Interviewer: The target is a head-closure protein, or possibly one domain of it: MIKLKLGDVDLNPNMHLPELNQSNSIAMTTRPTLSGGVAVFQKAIFRGQKLQLIATNDQGWVTKENRDKLLEQAGIVGNILVLTAGSKKYNVMFDHTDGAAVSLEPFINRLDALDGDYFTGTINLIHV

The starting design is an 82-residue minibinder: SNIRKKWKILKKESKKLKKKLKKLNKKFGGEYDMIPQMIKMINPIIKYIKKGIKKGSEKDYKDYKLLVKLNKNQAKLFEQYQ

The two are predicted to dock like this:
């Protein structure tokens, strides 16, 4: 059973976490050599690594209450939160380097948002 | 009319879904705050569906049907958890 929390915000456990769902918390690459051997390179999750939480309409969408909490938390300067993904915990900050750290839009395409609507998009974090 | 019947069916579905979400919240001992949040959000959905029986457009029906479907799909995913 996967639990997903960002600080005290209990998120949809079905959000995509590509950087954590890859088998490459140690990244490996291979290259042929002239001798016919293979060079192997490994990469661990490190401080400064960007992590992205992804919410789609099929999987991982966000409630209005949680969207509001995330926007509030992203506005706090120097805010370090614990990202809990199952048994793994990381210290993170919101990543504002490529624009808004929280980009969540209503699922239903209307000028006036429905009170019962849900949100999809991305939450950009950086491991500290 | 035919649209009135559609809204009435959607109302029954949304009320069943609310009961299912309450059961799921008990099953997980309140460990997933998202489930109470879904229960809170389904209340205004039910309220608008009740209005829809009398005055709802086909466009509004499609939107609320999608919202009920999203909630059902998420509830189904929670049912698969141990």
């Amino acid at each position: 059973m996967i639990k997903l929390k960002l600080g005290d915000v209990d998120l949809n456990p079905n959000m995509h976490l590509p950087e954590l769902n890859q088998s490459n918390s140690i990244a490996m690459t291979t290259r042929p050599t002239l001798s016919g051997g293979v060079a192997v390179f490994q990469k661990a999750i490190f401080r400064g690594q960007k992590l992205q939480l992804i919410a789609t309409n099929d999987q991982g969408w966000v409630t209005k209450e949680n969207r509001d909490k995330l926007l509030e938390q992203a506005g706090i300067v120097g805010n370090i939160l614990v990202l809990t993904a199952g048994s793994k915990k990381y210290n993170v900050m919101f990543d504002h380097t490529d624009g808004a750290a929280v980009s969540l839009e209503p699922f239903i395409n209307r000028l006036d948002a429905l009170d019962g609507d849900y949100f999809t998009g991305t939450i950009n974090l950086i491991h500290v | 009319s035919n649209i009135r019947k559609k809204w009435k069916i959607l109302k029954k579905e949304s009320k069943k879904l609310k009961k299912k979400l309450k059961k799921l919240n008990k099953k997980f001992g309140g460990e997933y705050d998202m489930i109470p949040q879904m229960i809170k959000m389904i209340n205004p959905i039910i309220k608008y569906i009740k209005k829809g029986i009398k005055k709802g457009s086909e466009k509004d029906y499609k939107d609320y049907k999608l919202l009920v479907k999203l909630n059902k799909n998420q509830a189904k995913l929670f049912e698969q958890y141990q």

Where do they meet?

Designer: Mostly on the target's loops. Binder helices 2 and 3 cover the target's Trp61 and parts of the stretch from Phe107 to Tyr118, with further contacts around Met1, Pro13 and Asn14. All structures and outcomes here are computed, not measured.

Interviewer: The first trial puts isoleucine in place of Asn71 and tyrosine in place of Phe78, both in binder helix 3. What do the originals touch?

Designer: Asn71 hydrogen-bonds to the target's Tyr118, and Phe78 rests on its Pro13. Predicted binding is greatly reduced. No reliable pose emerges, so neither change can be singled out.

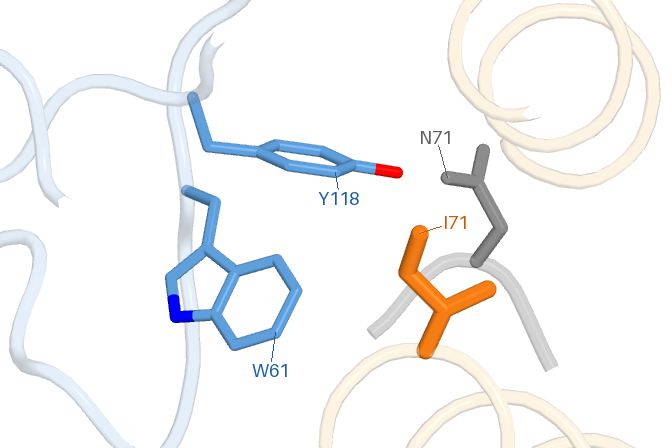
Isoleucine in place of Asn71 near Trp61 and Tyr118, with old side chains gray, new ones orange and target residues blue throughout the close-ups. These views use one predicted model apiece and draw its polar contacts as dashes; only those that persist from model to model count as bonds in the text.

Interviewer: What about leucine in place of Lys18, proline in place of Leu70 and tyrosine in place of Phe78?

Designer: Lys18, in helix 1, has no lasting contact. Leu70 lies against the target's Trp61 and Phe107, and Phe78 against Pro13. This ranks far lower, with no dependable pose. Proline can strain a helix, but Tyr78, common to both losses, is also suspect.

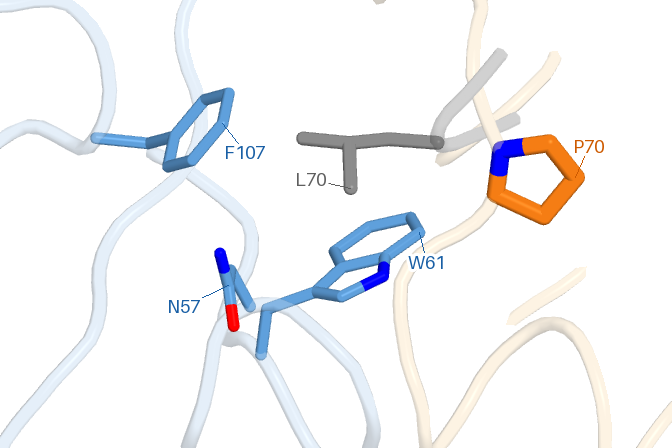
Proline in place of Leu70, laid onto the earlier pose near target Asn57, Trp61 and Phe107.

Interviewer: In helix 2, histidine in place of Met34 and serine in place of Gln37?

Designer: Met34 nestles among the target's Asn12, Trp61 and Thr63, while Gln37 hydrogen-bonds to Thr63 and Asn66. The predicted loss is large and the pose uncertain. Histidine may fit less easily than flexible methionine, and serine may be too short.

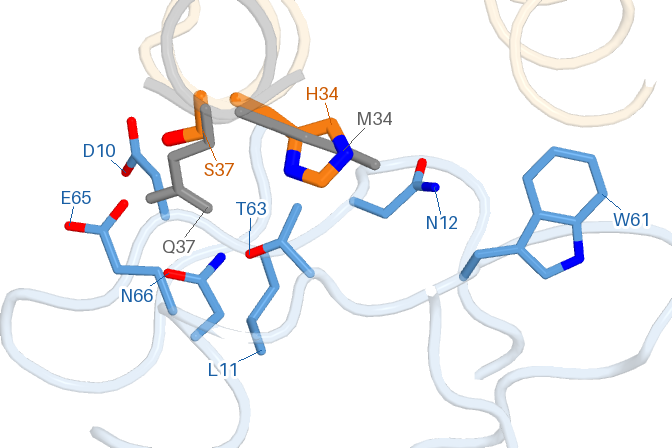
Histidine in place of Met34 and serine in place of Gln37, near target Asn12, Trp61, Thr63 and Asn66.

Interviewer: And serine in place of Gln37 with glutamate in place of Asp60?

Designer: Besides Gln37's hydrogen bonds, this involves Asp60's salt bridge to the target's Arg110. Computed binding goes down sharply, again without a trustworthy pose. Glutamate preserves the charge, so I suspect the serine more.

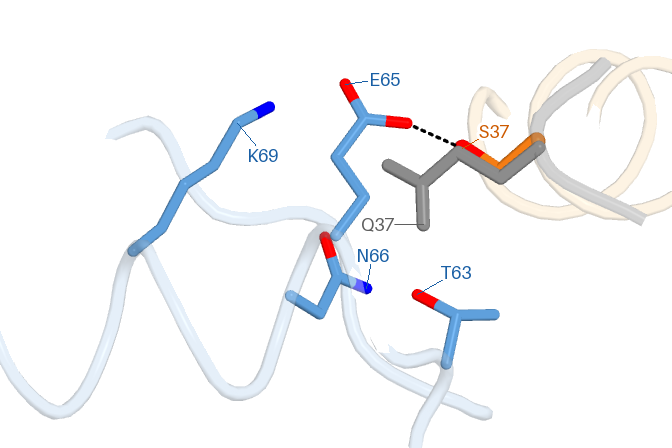
Serine in place of Gln37, near target Thr63, Glu65 and Asn66.

Interviewer: Tyrosine in place of Gln37, with methionine in place of Phe78?

Designer: Those residues meet the target's Thr63 region and Pro13, respectively. Predicted affinity decreases greatly, and the binder has no clear placement. Smaller and larger replacements both accompany losses, suggesting glutamine's reach and amide suit position 37, though it never changes alone.

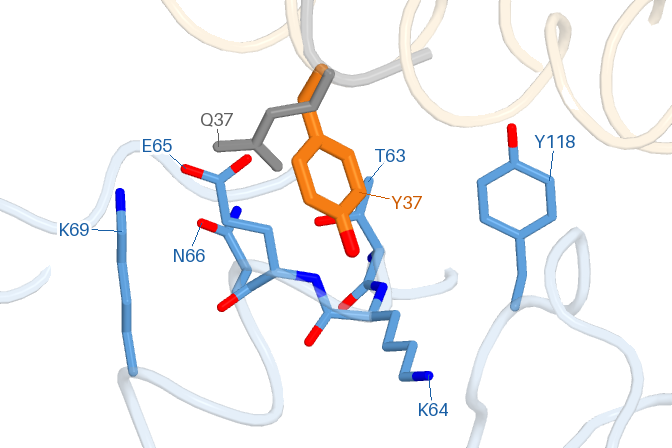
Tyrosine in place of Gln37, laid onto the earlier pose near target Thr63, Glu65 and Asn66.

Interviewer: What about serine in place of Pro44, proline in place of Leu70 and isoleucine in place of Asn71?

Designer: Pro44, in helix 2, touches the target's Asp115. Leu70 covers Trp61 and Phe107, and Asn71 bonds to Tyr118. Predicted binding is greatly improved, and this becomes the running best. Pro70 contacts Trp61 and Tyr118, its backbone hydrogen-bonding to Trp61. Ile71 also meets Trp61, while Ser44 only grazes the target. Nonpolar cover for the tryptophan may help, as may relieving helix 2 of a proline. Pro70 and Ile71 each appeared in earlier losses, so context evidently matters.

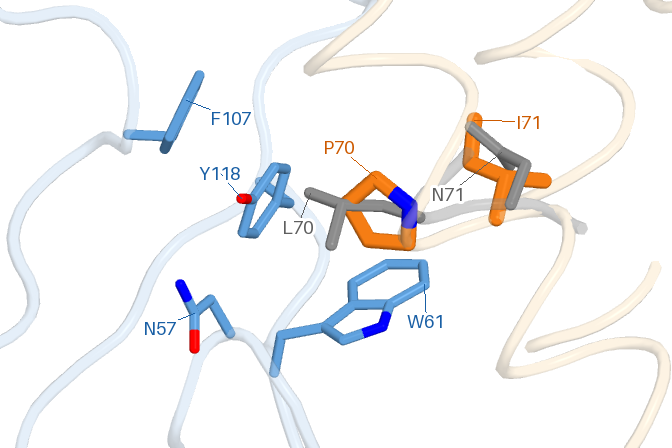
Proline in place of Leu70 and isoleucine in place of Asn71, near target Trp61, Phe107 and Tyr118.

Interviewer: From there, glutamate in place of Asp63 and tyrosine in place of Leu77?

Designer: Asp63 touches the target's Ile108, and Leu77 its Asn14. The variant ranks lower. Glu63 forms a salt bridge with Arg110 and Tyr77 extends to Met1 and Pro13, but the binder's Tyr32 loses the target's Ile2. The bulky ring may disturb that corner.

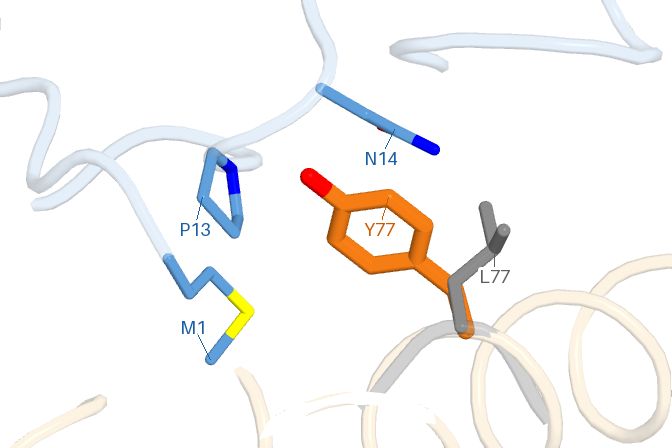
Tyrosine in place of Leu77, near target Met1, Pro13 and Asn14.

Interviewer: Asparagine in place of Asp33 and isoleucine in place of Pro70?

Designer: Asp33 sits beside the target's like-charged Asp10, with a backbone hydrogen bond to it. Pro70 lies on Trp61 and Tyr118. Predicted binding is essentially unchanged, so the running best stays. Both positions keep their packing but lose their backbone bonds. Removing the charge repulsion may offset that, and proline seems dispensable.

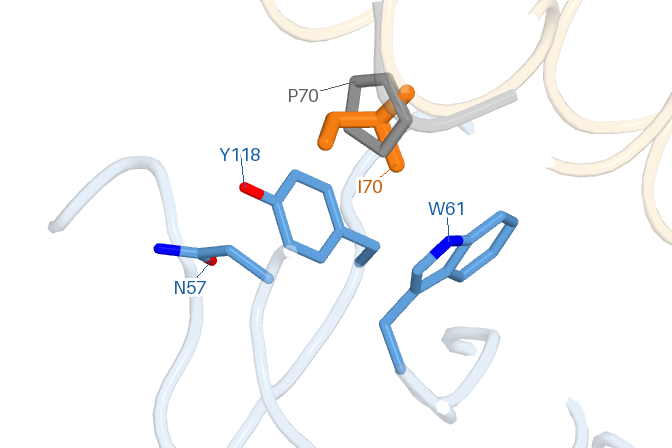
Isoleucine in place of Pro70, near target Asn57, Trp61 and Tyr118.

Interviewer: Leucine in place of Gln74, glutamine in place of Leu77 and asparagine in place of Gln82?

Designer: Gln74 hydrogen-bonds to the target's Asn12 and Asn14 and touches Trp61. Leu77 meets Asn14, and Gln82 has no stable partner. Computed binding goes down. Gln77 bonds to Asn14, but Leu74 keeps only the Trp61 contact, probably leaving the target's asparagines less well satisfied.

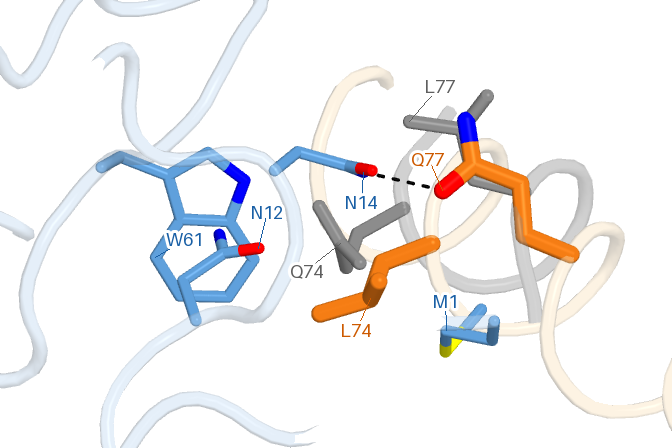
Leucine in place of Gln74 and glutamine in place of Leu77, near target Asn12, Asn14 and Trp61.

Interviewer: Isoleucine in place of Glu31 and lysine in place of Leu66?

Designer: Glu31, in a binder loop, touches the target's Met1 and bonds through its backbone to Lys3. Leu66 leans on Phe107. Predicted affinity holds about level, and neither change is kept. Those contacts persist, plausibly because the backbone bond needs no particular side chain and lysine's hydrocarbon stem can substitute for leucine.

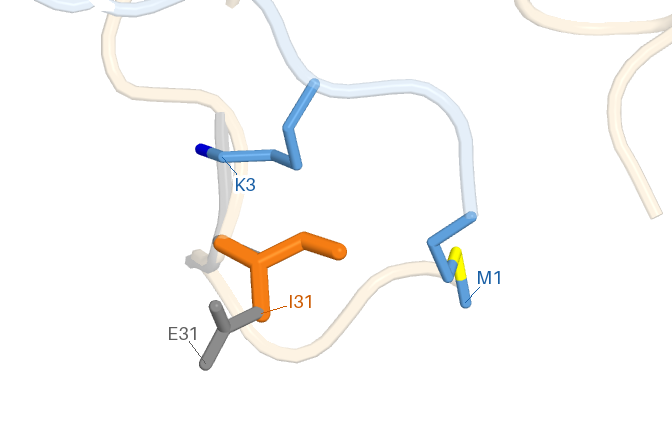
Isoleucine in place of Glu31, near target Met1 and Lys3.

Interviewer: Glutamate in place of Lys40 and proline in place of Leu67?

Designer: Lys40 only brushes the target's Glu65, while Leu67 fits against Ile108, Gly116 and Tyr118. There is a large predicted loss and no convincing pose. Glutamate could repel Glu65, and proline could sacrifice packing and distort helix 3.

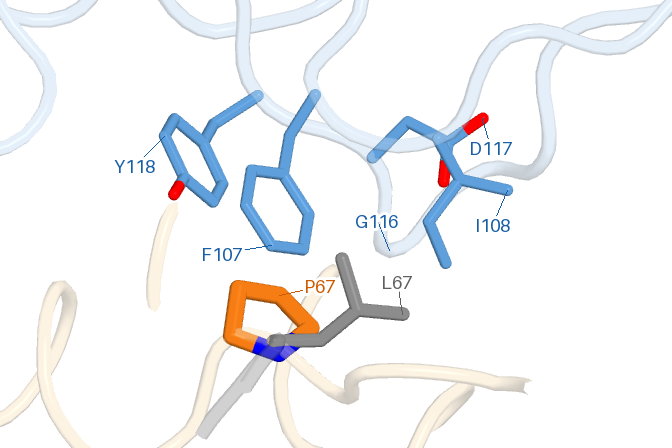
Proline in place of Leu67, laid onto the earlier pose near target Ile108, Gly116 and Tyr118.

Interviewer: Asparagine in place of Ile45, glutamine in place of Leu77 and tyrosine in place of Phe78?

Designer: The originals contact the target's Gly116, Asn14 and Pro13, respectively. This ranks about the same, and the running best stands. Asn45 and Gln77 make only faint contact. Tyr78 stays on Pro13, but the binder's Tyr32 leaves it. Opposing effects could be cancelling.

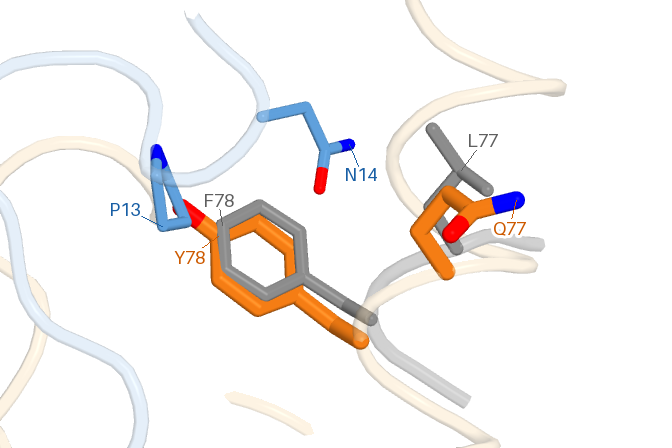
Tyrosine in place of Phe78 and glutamine in place of Leu77, near target Pro13 and Asn14.

Interviewer: Glycine in place of Ser44, leucine in place of Gln74 and glutamine in place of Leu77?

Designer: Ser44 skims the target's Asp115 and Gly116, Gln74 bonds to Asn12 and Asn14, and Leu77 touches Asn14. Predicted binding is sharply reduced. Gln77 bonds to Asn14, but position 74 again loses its hydrogen bonds. Glycine may deepen the loss by loosening helix 2.

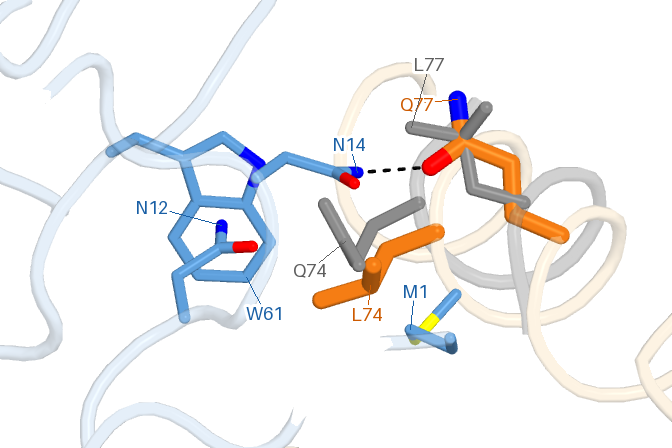
Leucine in place of Gln74 and glutamine in place of Leu77, beside target Met1, Asn12, Asn14 and Trp61.

Interviewer: Glutamate in place of Tyr32 and phenylalanine in place of Met38?

Designer: Tyr32 spans the target's first three residues and Pro13, hydrogen-bonding to Ile2's backbone. Met38 hardly reaches Trp61. Computed binding goes down steeply. Phe38 contacts Trp61 and Glu32 pairs with Lys3, but the glutamate also approaches Asp10. That repulsion and the lost ring packing probably outweigh the new contacts.

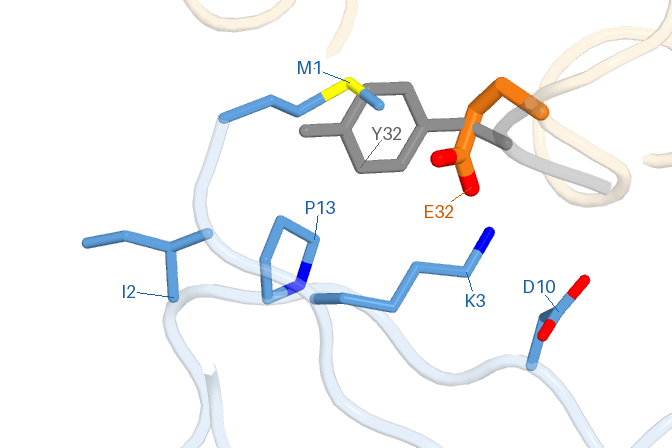
Glutamate in place of Tyr32, near target Met1, Ile2, Lys3, Asp10 and Pro13.

Interviewer: Asparagine in place of Ile45 with glutamine in place of Leu77?

Designer: Ile45 lies on the target's Gly116, and Leu77 on Asn14. Predicted affinity increases, making this the running best. Asn45 scarcely meets Gly116 and Gln77 still touches Asn14, so contacts explain little. Polar side chains may suit these polar surroundings. The same pair with Tyr78 gave no gain, which counts against that tyrosine.

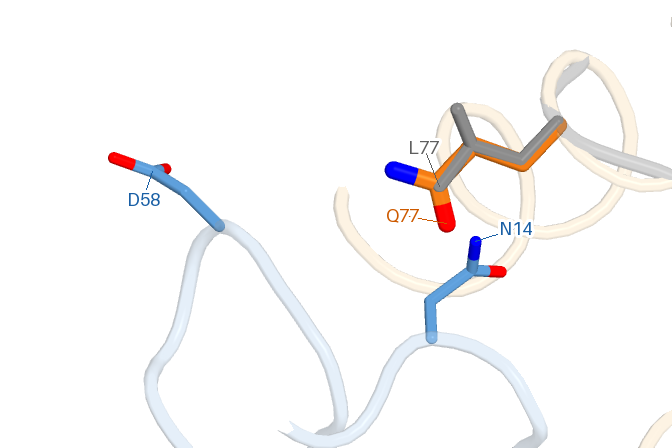
Glutamine in place of Leu77, near target Asn14 and Asp58.

Interviewer: Building on that, tyrosine in place of Ser44 and tyrosine in place of Phe78?

Designer: Ser44 now rests against the target's Asp115, and Phe78 against Pro13. The result is a predicted loss. Both tyrosines keep those partners, but the binder's Tyr32 again loses Pro13, hinting that Tyr78's hydroxyl crowds it.

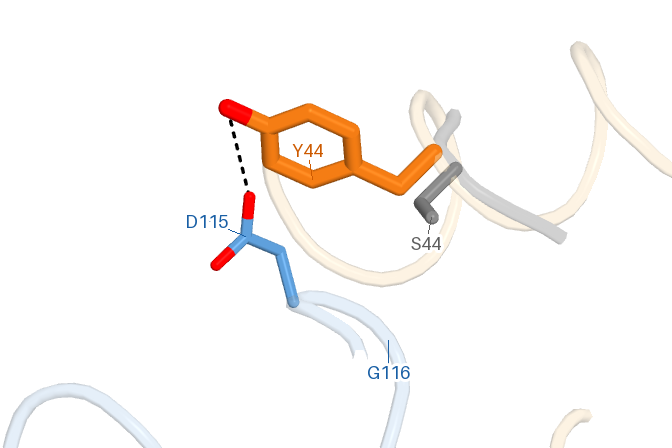
Tyrosine in place of Ser44, near target Asp115 and Gly116.

Interviewer: Glutamine in place of Met34, isoleucine in place of Asn45 and phenylalanine in place of Tyr81?

Designer: Met34 contacts the target's Asn12, Trp61 and Thr63, and Asn45 grazes Gly116. Tyr81 covers Ile2 and Pro13 and hydrogen-bonds to Asn14. Predicted binding is reduced. Ile45 regains Gly116, but Gln34 leaves Trp61 and Thr63 for Pro13, and Phe81 touches only Met1. Losing methionine's packing or tyrosine's hydroxyl could each contribute.

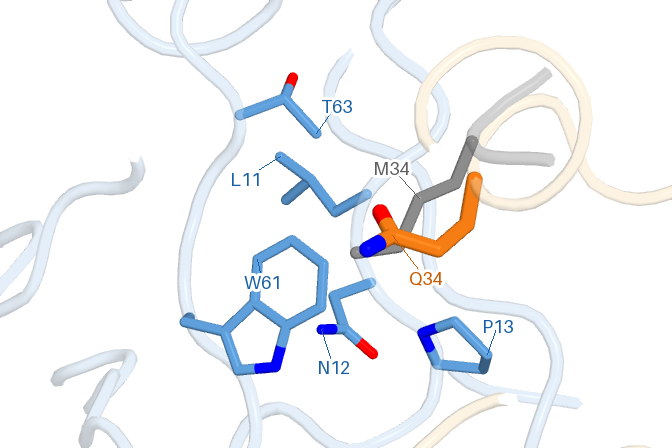
Glutamine in place of Met34, near target Asn12, Pro13, Trp61 and Thr63.

Interviewer: Proline in place of Ser44 and isoleucine in place of Asn45?

Designer: That restores the starting residues where serine and asparagine face the target's Asp115 and Gly116. It ranks lower. Both contact those partners and salt bridges return elsewhere, but the binder's Tyr48 loses the target's Leu114. Proline may bend helix 2 unfavorably.

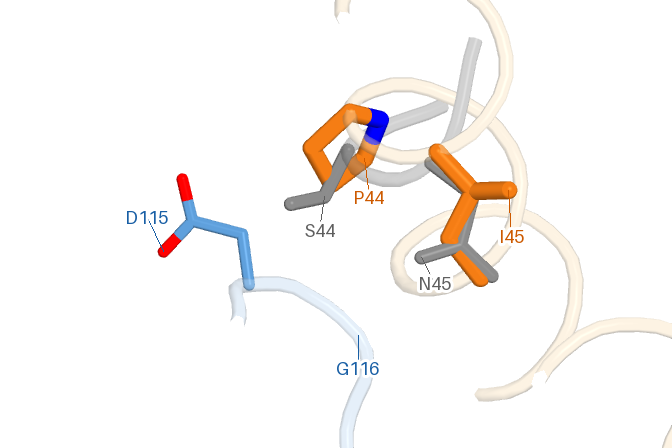
Proline in place of Ser44 and isoleucine in place of Asn45, near target Asp115 and Gly116.

Interviewer: Threonine in place of Ser44, methionine in place of Gln77 and leucine in place of Tyr81?

Designer: Ser44 meets the target's Asp115, Gln77 its Asn14, and Tyr81 its Ile2, Pro13 and Asn14. Predicted affinity decreases. Thr44 and Met77 retain their partners, but Leu81 merely brushes Met1, making the missing tyrosine the likeliest cause.

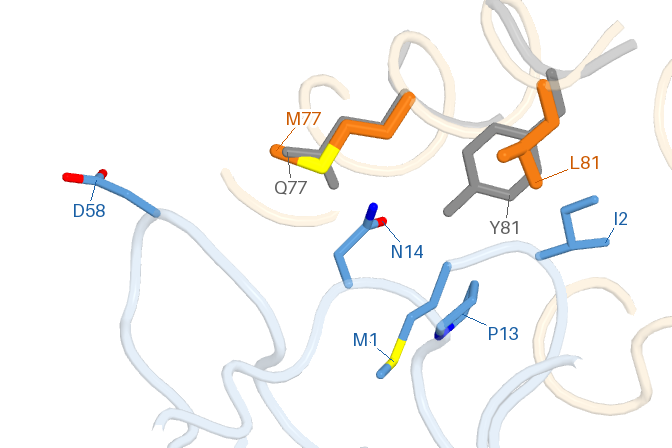
Leucine in place of Tyr81 and methionine in place of Gln77, near target Met1, Ile2, Pro13 and Asn14.

Interviewer: Which design is best overall?

Designer: The one carrying Ser44, Asn45, Pro70, Ile71 and Gln77, which ranks far higher than the start and has a confidently predicted interface: SNIRKKWKILKKESKKLKKKLKKLNKKFGGEYDMIPQMIKMINSNIKYIKKGIKKGSEKDYKDYKLLVKPIKNQAKQFEQYQ

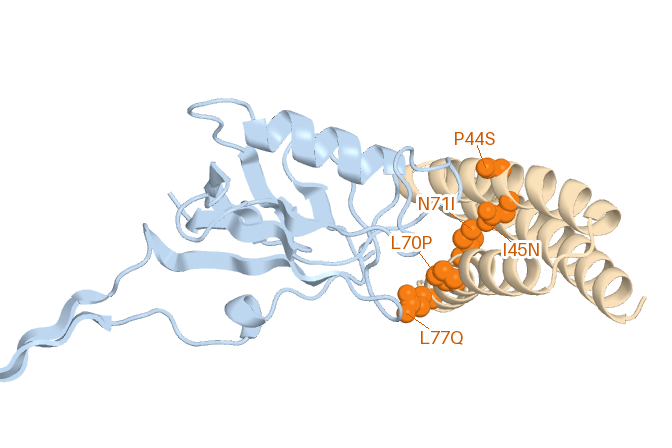
The final complex, with the target pale blue, the binder pale orange and side chains that differ from the start as orange spheres.

Interviewer: What does this target want from a binder?

Designer: The predictions favor nonpolar side chains at binder positions 34, 41, 67, 70 and 71, around the target's Trp61 and Tyr118. They favor Tyr32, Phe78 and Tyr81 around its Pro13, and glutamines at 37 and 74 to hydrogen-bond with its Thr63, Asn66, Asn12 and Asn14. Modest polar residues appear to suit 44, 45 and 77, while 31 and 66 seem tolerant.

Since changes come in groups, the cautions are inferences. Avoid tyrosine at 78, proline at 44 or 67, and new negative charge beside the target's Asp10 or Glu65. Nor do the predictions favor trading those aromatic contacts or glutamine hydrogen bonds for salt bridges or plain nonpolar bulk.